Mutating a nanobody against a Knr4/Smi1-like domain-containing protein

The target is a Knr4/Smi1-like domain-containing protein from Mycobacteriaceae: MAVIESAARLFELLSAGGDEFTRYLRPGLSTQRMEDLLGRAGLPQPPPDVCEFYGAFNLVPGYQYELDQPSFYGIYWLLSFEDALAEWDYRRSNDYAEPPWQDAFPFLQEDGNVFLVETEADENGNHRVINDFLGDIPTATFSNLATMFDTFTEWLSSGALPAGHGRVPGYYEGDQQHVYEIAARLNPGIPYWEELLSQQRDTI

The starting nanobody, numbered sequentially along its chain, is: QVQLQESGGGLVQPGGSLRLSCAASGTILSLTIIGWYRQAPGKERELVASILLRGLKMYAESVEGRFTISRDNVKNTLYLQMNSLKPEDTAMYYCRDITTDSWGQGTQVTVSS

Folding the sequences together gives this model.
């Protein structure tokens, strides 16, 4: 499923619910512009899904530091390509994270907490989305960027999450069983959500 | 096969207006993400404006407030209304089906006194 179509569906849904996050959306970068920025930073080619996304969409660089702007998903800001490259360079240069996660591309961020896109595809051709939350073991959470965006859209459109007012609430703010069931269905091969469902059933 | 044909370019004075059109076949514009790009001499192509499936519009900062993208789903045609034109808007303008990475041949816009 194309990441561009999945992201576009989500962004239009968010815009209809309020325009706080979507007012920071910008047209994507040309391939040449992305190559120039990567070359200046001495960075390798990002995962294909990341390049596809930023070829269609970008964000105002630095918007997450403006007063009173909303997060994108839970506590996380969606990074502009420029800010993502700065974070990626930092993580690669300072040995900030354990291998292999130091090379994965940071896509969502809140301080030291990130969602990363794996540089290498898995056996199914997926560049997985990894939740690297400080103090926890980095954990695969979505099969790829497209399924992540599809999951957010279904969470909102089904009512599993509360109204987001132009953003995606964190998964923990919704009807947990419904949230986990949707995520497990849309992200095959990601055991995280099935494990949460199993724990839920055990506590009832 | 997607085919995109731009028209409406020309020579115009600073402060003037032009309306670009992009007639599409082999794709349905209401089911794809489509936009206008431009390339000035010696510069890289840049995305100027795009319109999403349900009509959400995005503009480069340099043109916001002056340009308006729109789509006629009956005619399957994309438009770019360009007002308050400046010499720096001089470029070859392309429409692109972003989803399929399909490009038109371009139409020249020249803003000169």
């Amino acid at each position: 499923m194309a990441v561009i179509e999945s992201a576009a569906r989500l962004f239009e849904l968010l815009s209809a619910g309020g325009d706080e996050f979507t007012r920071y959306l910008r047209p994507g970068l040309s391939t040449q512009r992305m190559e120039d920025l990567l070359g200046r930073a001495g960075l390798p080619q990002p995962p294909p899904d990341v390049c596809e996304f930023y070829g269609a969409f970008n964000l105002v660089p630095g918007y997450q530091y403006e007063l009173d702007q909303p997060s994108f998903y839970g506590i996380y800001w969606l990074l502009s390509f420029e800010d993502a490259l700065a974070e990626w360079d930092y993580r690669r240069s300072n040995d900030y994270a354990e291998p292999p996660w130091q090379d994965a591309f940071p896509f969502l961020q809140e301080d030291g907490n990130v969602f990363l896109v794996e540089t290498e595809a898995d056996e199914n051709g997926n560049h997985r989305v990894i939740n690297d939350f400080l103090g926890d073991i980095p954990t695969a959470t979505f099969s790829n960027l497209a399924t992540m965006f599809d999951t957010f859209t279904e969470w909102l459109s089904s009512g599993a999450l509360p109204a987001g007012h132009g953003r995606v609430p964190g998964y923990y703010e919704g009807d947990q069983q419904h949230v986990y069931e949707i995520a497990a269905r849309l992200n095959p091969g990601i055991p995280y959500w099935e494990e949460l469902l199993s724990q839920q059933r055990d506590t009832i | 096969q997607v085919q995109l044909q731009e028209s409406g370019g020309g020579l115009v004075q600073p402060g003037g207006s032009l309306r670009l059109s992009c007639a599409a076949s082999g794709t349905i514009l209401s089911l794809t993400i489509i936009g206008w790009y431009r390339q000035a001499p010696g510069k890289e192509r840049e995305l100027v404006a795009s319109i999403l499936l349900r009509g959400l519009k995005m503009y480069a900062e340099s043109v916001e407030g002056r340009f308006t993208i729109s789509r006629d789903n009956v005619k399957n045609t994309l438009y770019l209304q360009m007002n308050s034109l400046k010499p720096e808007d001089t470029a070859m303008y392309y429409c692109r089906d972003i989803t399929t990475d399909s490009w038109g041949q371009g139409t020249q816009v020249t803003v000169s006194s």

Every structure and binding outcome here is a computed prediction, with no measured affinity behind it.

1. We begin with Met58→Leu, in the binder's CDR2, and predicted binding is improved. The methionine rests against Leu25, Pro27 and Phe57 on the target's strands. Leucine keeps those neighbours and also meets target Arg26. Both side chains are hydrophobic and similar in size, so the gain may come from shape, with the forked, less flexible leucine fitting this patch more snugly. The Leu58 design becomes our reference, the design that the next mutations are made on and compared with.

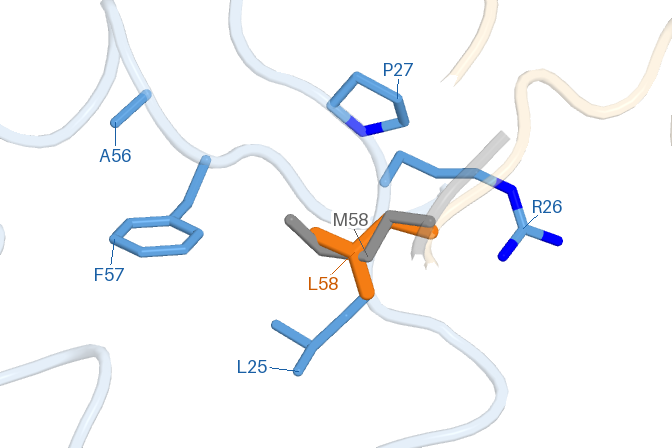
Met58→Leu, with the old side chain in gray, the new one in orange, and target Leu25, Arg26, Pro27, Ala56 and Phe57 in blue. In every panel, a dashed line is a polar contact in that particular model; a bond that most other predictions lack is treated as absent in the text.

2. Next comes Gly55→Lys + Leu58→Thr, both in CDR2, and the pair ranks far worse. In the reference, binder Gly55 makes a backbone hydrogen bond to target Glu12, while Leu58 covers the strand patch. The variant cannot be placed reliably on the target, so we have no new contacts to inspect. Losing glycine may strain the loop, and a small, polar threonine may cover the patch poorly, but we cannot divide the blame. Neither mutation is kept.

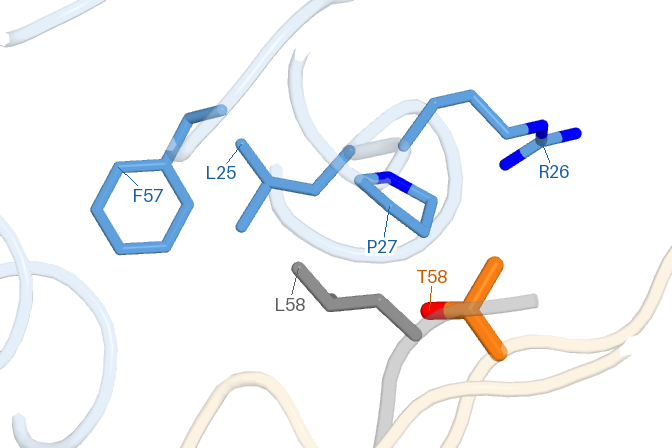
Leu58→Thr beside target Leu25, Arg26, Pro27 and Phe57.

3. Leu58→Val, on its own, gives a much poorer predicted binder. Where leucine lies across target Leu25, Arg26, Pro27 and Phe57, the valine variant has no dependable binding geometry. Valine is still hydrophobic, but it is a carbon shorter and branches right next to the backbone. The likely lesson is that this patch needs reach as well as a nonpolar surface. Leu58 stays.

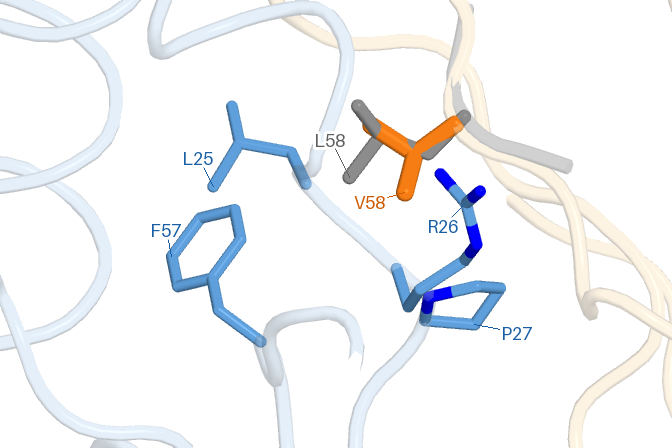
Leu58→Val with target Leu25, Arg26, Pro27 and Phe57.

4. Moving to CDR1, Ile33→Pro underperforms heavily in silico. The binder's isoleucine makes a hydrophobic contact with Ile4, on the target's N-terminal helix, and with proline the model finds no convincing complex. Proline restricts the backbone and has no amide hydrogen to donate, so it may disturb the nanobody's local fold as well as that contact. We keep the reference.

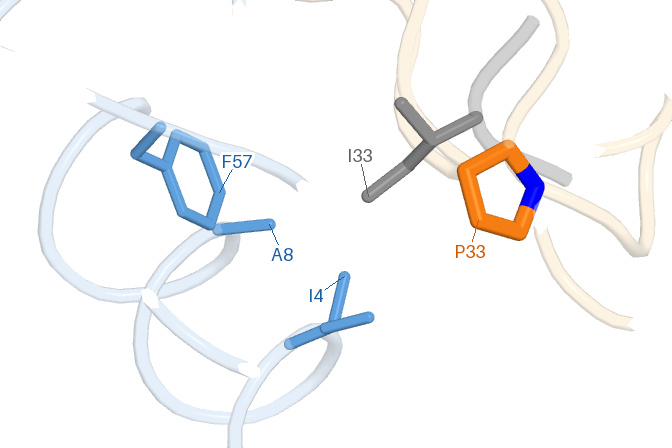
Ile33→Pro near target Ile4, Ala8 and Phe57.

5. With Arg54→Thr, in CDR2, predicted binding is reduced. Arginine leans on target Glu12, further along the same helix, and makes a backbone hydrogen bond to it. Threonine does both and even adds a hydrogen bond. Elsewhere, however, binder Leu56 loses its backbone bond to Glu12, and binder Glu44 no longer sits against target Arg33. Those losses may matter, as may removing a positive charge beside a glutamate. The mutation is dropped.

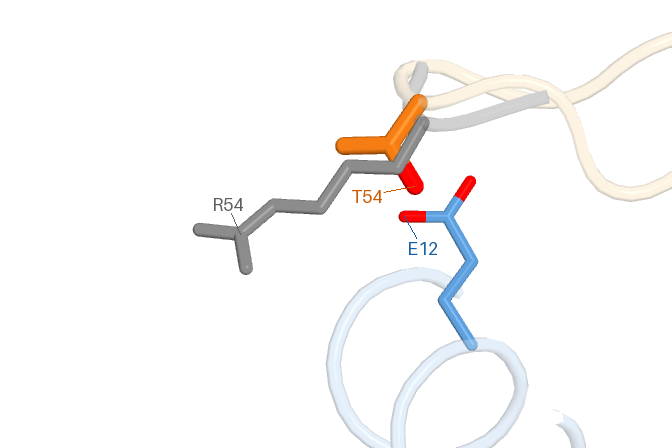
Arg54→Thr next to target Glu12.

6. This round combines Ile33→Ser + Leu56→Val, in CDR1 and CDR2, and ranks far worse than the reference. Binder Ile33 normally touches target Ile4, while binder Leu56 lies along Phe11, Glu12 and Ser15 and bonds to Glu12 through the backbone. The variant's placement is too uncertain to read. Both mutations take nonpolar surface away from the target helix, which is a plausible cause, though either or both could be responsible. Both are discarded.

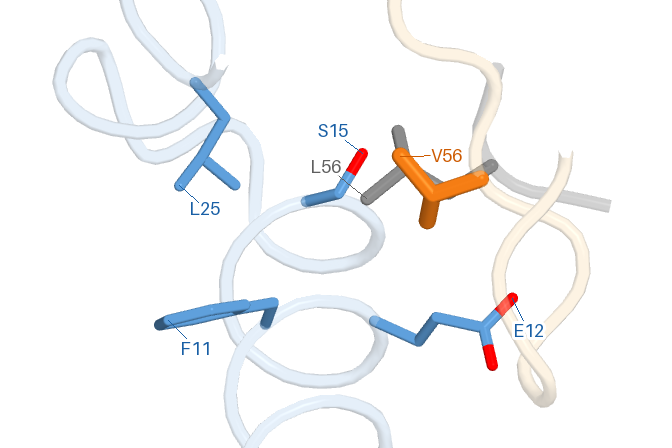
Leu56→Val, with the variant laid onto the earlier design's pose, beside target Phe11, Glu12, Ser15 and Leu25.

7. In CDR3, Ile98→Phe outperforms the reference in silico by a wide margin. The old and new side chains both contact target Ala56, and elsewhere binder Ile33 picks up a contact with target Ala8. A broad aromatic ring may cover the surface around a small alanine better than isoleucine does, perhaps settling CDR1 against the helix too. Still, these modest contact changes only partly explain so large a gain. Phe98 joins Leu58 in the reference.

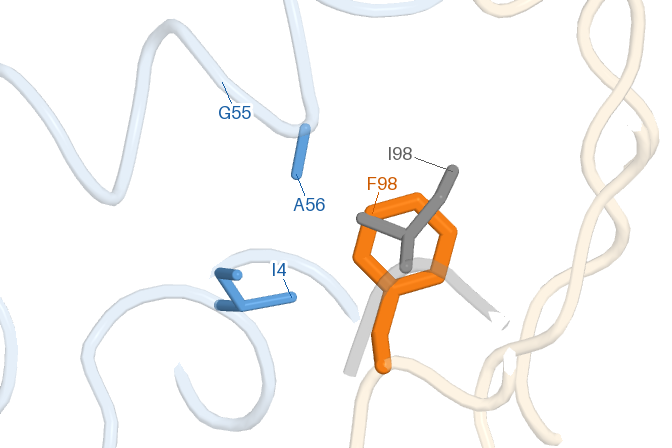
Ile98→Phe among target Ile4, Gly55 and Ala56.

8. Now take Ile33→Val + Thr99→Lys, in CDR1 and CDR3: the modelled interface improves. Binder Ile33 reaches target Ile4, Glu5 and Ala8 in the reference, and the smaller valine retains only Ile4. Meanwhile, binder Thr99 merely grazes Glu5, whereas lysine lies against it. A long, positive side chain should suit that acidic neighbour, although no salt bridge is seen. Since neither mutation is tested alone, the credit belongs to the pair, and both are carried forward.

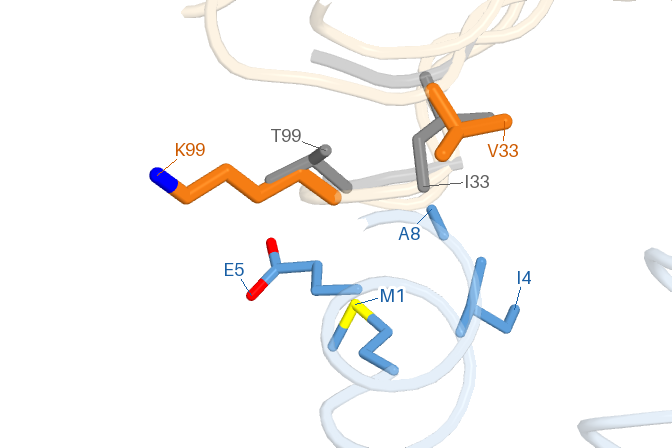
Ile33→Val + Thr99→Lys with target Met1, Ile4, Glu5 and Ala8.

9. Back in CDR2, Leu58→Asp sharply reduces predicted binding. Leucine's fit against target Leu25, Arg26, Pro27 and Phe57 gives way to a complex the model cannot settle. You might expect an aspartate to pair with Arg26, but the rest of the patch is nonpolar. Burying a short, charged side chain there probably costs more than such a pairing could return. The reference stands.

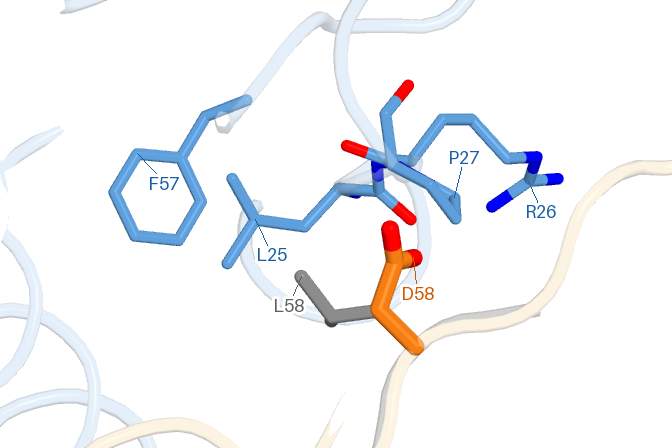
Leu58→Asp, with the variant laid onto the earlier design's pose, against target Leu25, Arg26, Pro27 and Phe57.

10. At the same position, Leu58→Phe ranks far worse. This time we can read the contacts: the ring still meets target Arg26, Pro27 and Phe57, but it loses Leu25. A rigid, flat ring may be unable to follow the surface as leucine does. Together with the valine result, this suggests a narrow tolerance for size and shape, even among hydrophobic residues. We retain leucine.

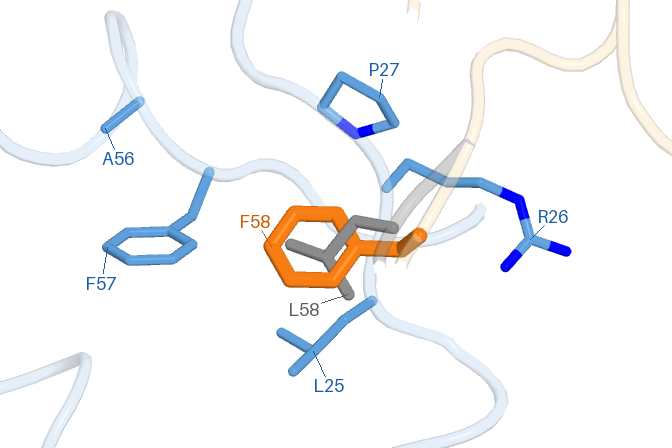
Leu58→Phe beside target Leu25, Arg26, Pro27, Ala56 and Phe57.

11. Arg54→Met, in CDR2, yields a poorer predicted binder. Methionine preserves both the packing against target Glu12 and the backbone hydrogen bond, so the contacts alone do not explain the drop. What it shares with the earlier threonine is the absence of a positive charge, which points to a lost electrostatic attraction to the glutamate. Arg54 remains in the reference.

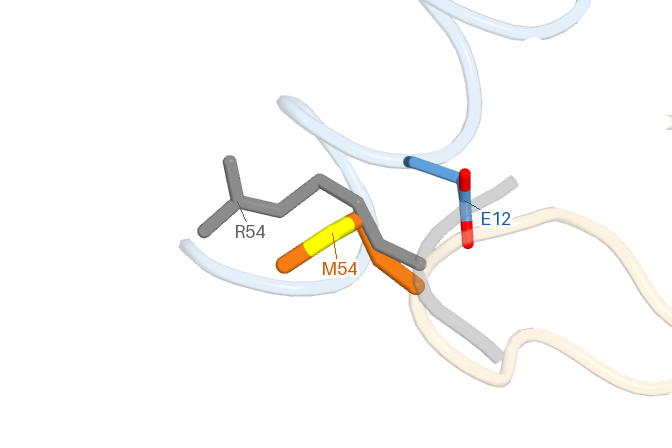
Arg54→Met alongside target Glu12.

12. With Leu52→Asn, also in CDR2, the modelled interface deteriorates severely. Binder Leu52 spans two parts of the target, touching Ala8 and Glu12 on the helix and Phe57 on a strand. With asparagine, no trustworthy arrangement of the two proteins emerges. The side chains are broadly alike in shape, so the likely problem is a polar amide where alanine and phenylalanine favor a hydrocarbon partner. Leu52 is kept.

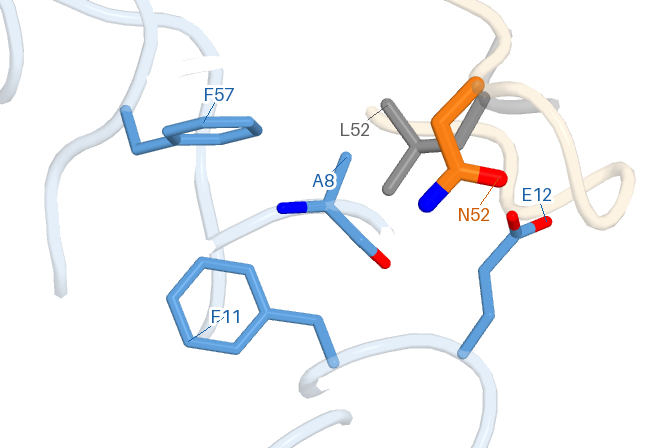
Leu52→Asn, with the variant laid onto the earlier design's pose, among target Ala8, Phe11, Glu12 and Phe57.

13. Arg54→Lys leaves predicted binding essentially unchanged. Like arginine, lysine rests on target Glu12 and maintains the backbone hydrogen bond. Notice the pattern: threonine and methionine keep these contacts too, yet only the positively charged replacement matches arginine. That supports the inference that charge matters here more than arginine's particular shape. With nothing gained, the reference keeps Arg54.

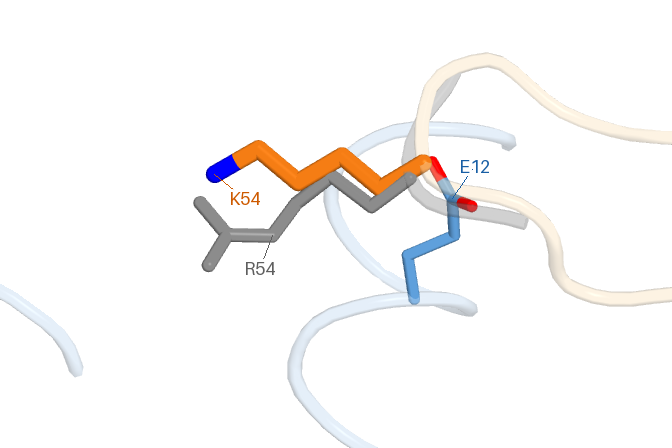
Arg54→Lys with target Glu12.

14. Turning to CDR3, Asp101→Ile strongly underperforms in silico. The binder's aspartate only brushes target Met1, and isoleucine makes no consistent contact with the target. So small a difference does not account for the result. Aspartate may help hold CDR3 in shape, or a hydrophobic residue may be poorly suited to this spot, but both ideas are conjecture. The mutation is set aside.

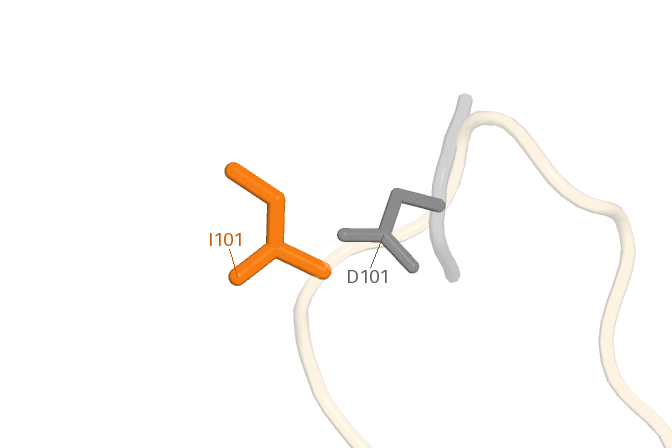
Asp101→Ile, with the old binder laid onto the new pose and no target residue close enough to be drawn.

15. Leu53→Pro, in CDR2, ranks better than the reference. Leucine makes a backbone hydrogen bond to target Glu12; proline gives that up and has only glancing contact with Ala8 and Glu12. The contacts therefore offer no obvious reason for the gain. One possibility is that proline stiffens the loop in a shape that presents its neighbours well to the helix. Compare binder position 33, and you see how much proline's effect depends on location. Pro53 enters the reference.

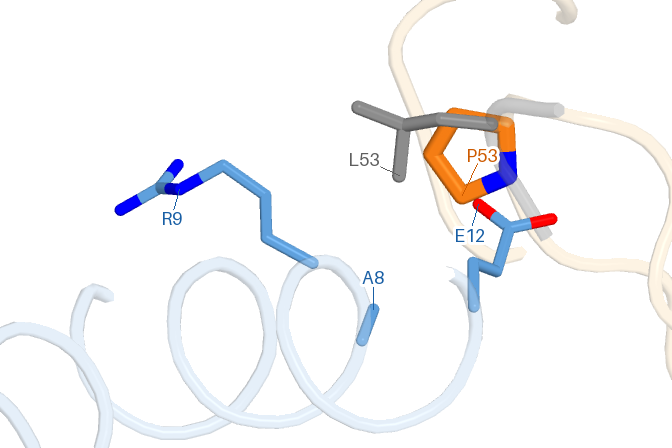
Leu53→Pro near target Ala8, Arg9 and Glu12.

16. In the same loop, Gly55→Arg reduces predicted binding. The backbone hydrogen bond to target Glu12 survives, but arginine adds no salt bridge, and binder Phe98 loses a contact that it makes with target Ile4 in the current reference. Glycine may permit a turn that larger residues strain, shifting how the nanobody sits. That would also fit round 2, although the lysine there comes with a second mutation. The binder keeps Gly55.

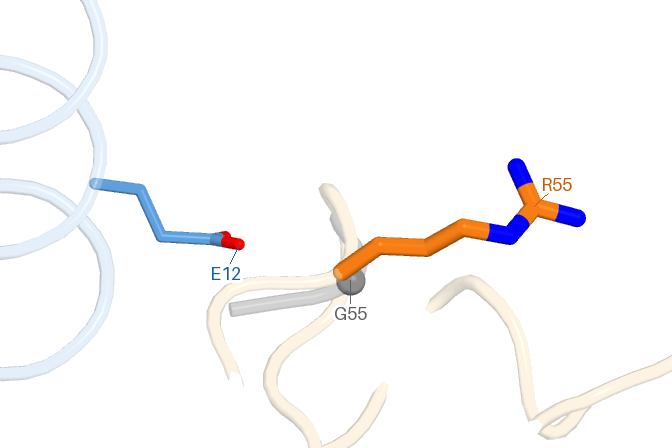
Gly55→Arg beside target Glu12.

The best design overall is the reference from round 15, carrying Ile33→Val + Leu53→Pro + Met58→Leu + Ile98→Phe + Thr99→Lys. It ranks far better than the starting nanobody, and its interface is predicted with confidence.

Its sequence is: QVQLQESGGGLVQPGGSLRLSCAASGTILSLTVIGWYRQAPGKERELVASILPRGLKLYAESVEGRFTISRDNVKNTLYLQMNSLKPEDTAMYYCRDFKTDSWGQGTQVTVSS

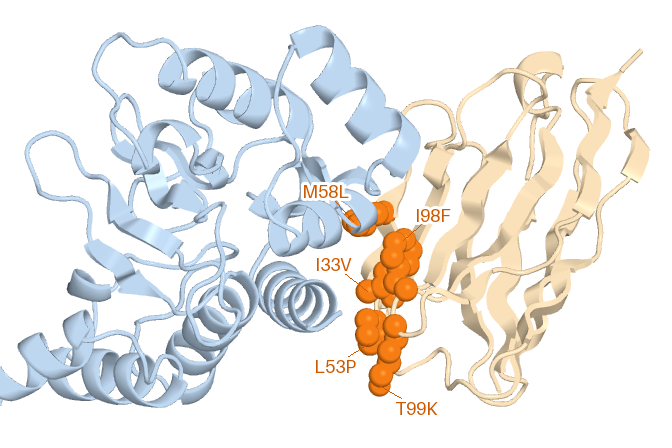
The whole final complex, with the target in pale blue, the binder in pale orange, and the side chains that differ from the start as orange spheres.

So what does this target want from a binder? The predictions favor well-fitted hydrophobic side chains across its N-terminal helix and neighbouring strands. In CDR2, that means Leu58 on the target's Leu25, Arg26, Pro27 and Phe57, Leu52 between helix and strand, and Leu56 along the helix. They also favor an aromatic Phe98 against target Ile4 and Ala56, and an aliphatic residue at binder position 33, where valine does well together with Lys99 beside target Glu5.

Around target Glu12, the predictions favor backbone hydrogen bonds from binder positions 54 to 56, with proline at 53, a positive charge at 54 and glycine at 55. The framework also takes part, though no round tests it: binder Glu44 and Glu61 form salt bridges with target Arg33 and Arg26 respectively, and binder Leu47 covers target Pro27 and Gly28.

As for what to avoid in the binder, the predictions argue against short, charged or aromatic residues at 58, a polar residue at 52, neutral replacements at 54, long basic side chains at 55, proline at 33, and shrinking 33 and 56 together. They also favor keeping Asp101 over isoleucine, even though it hardly meets the target.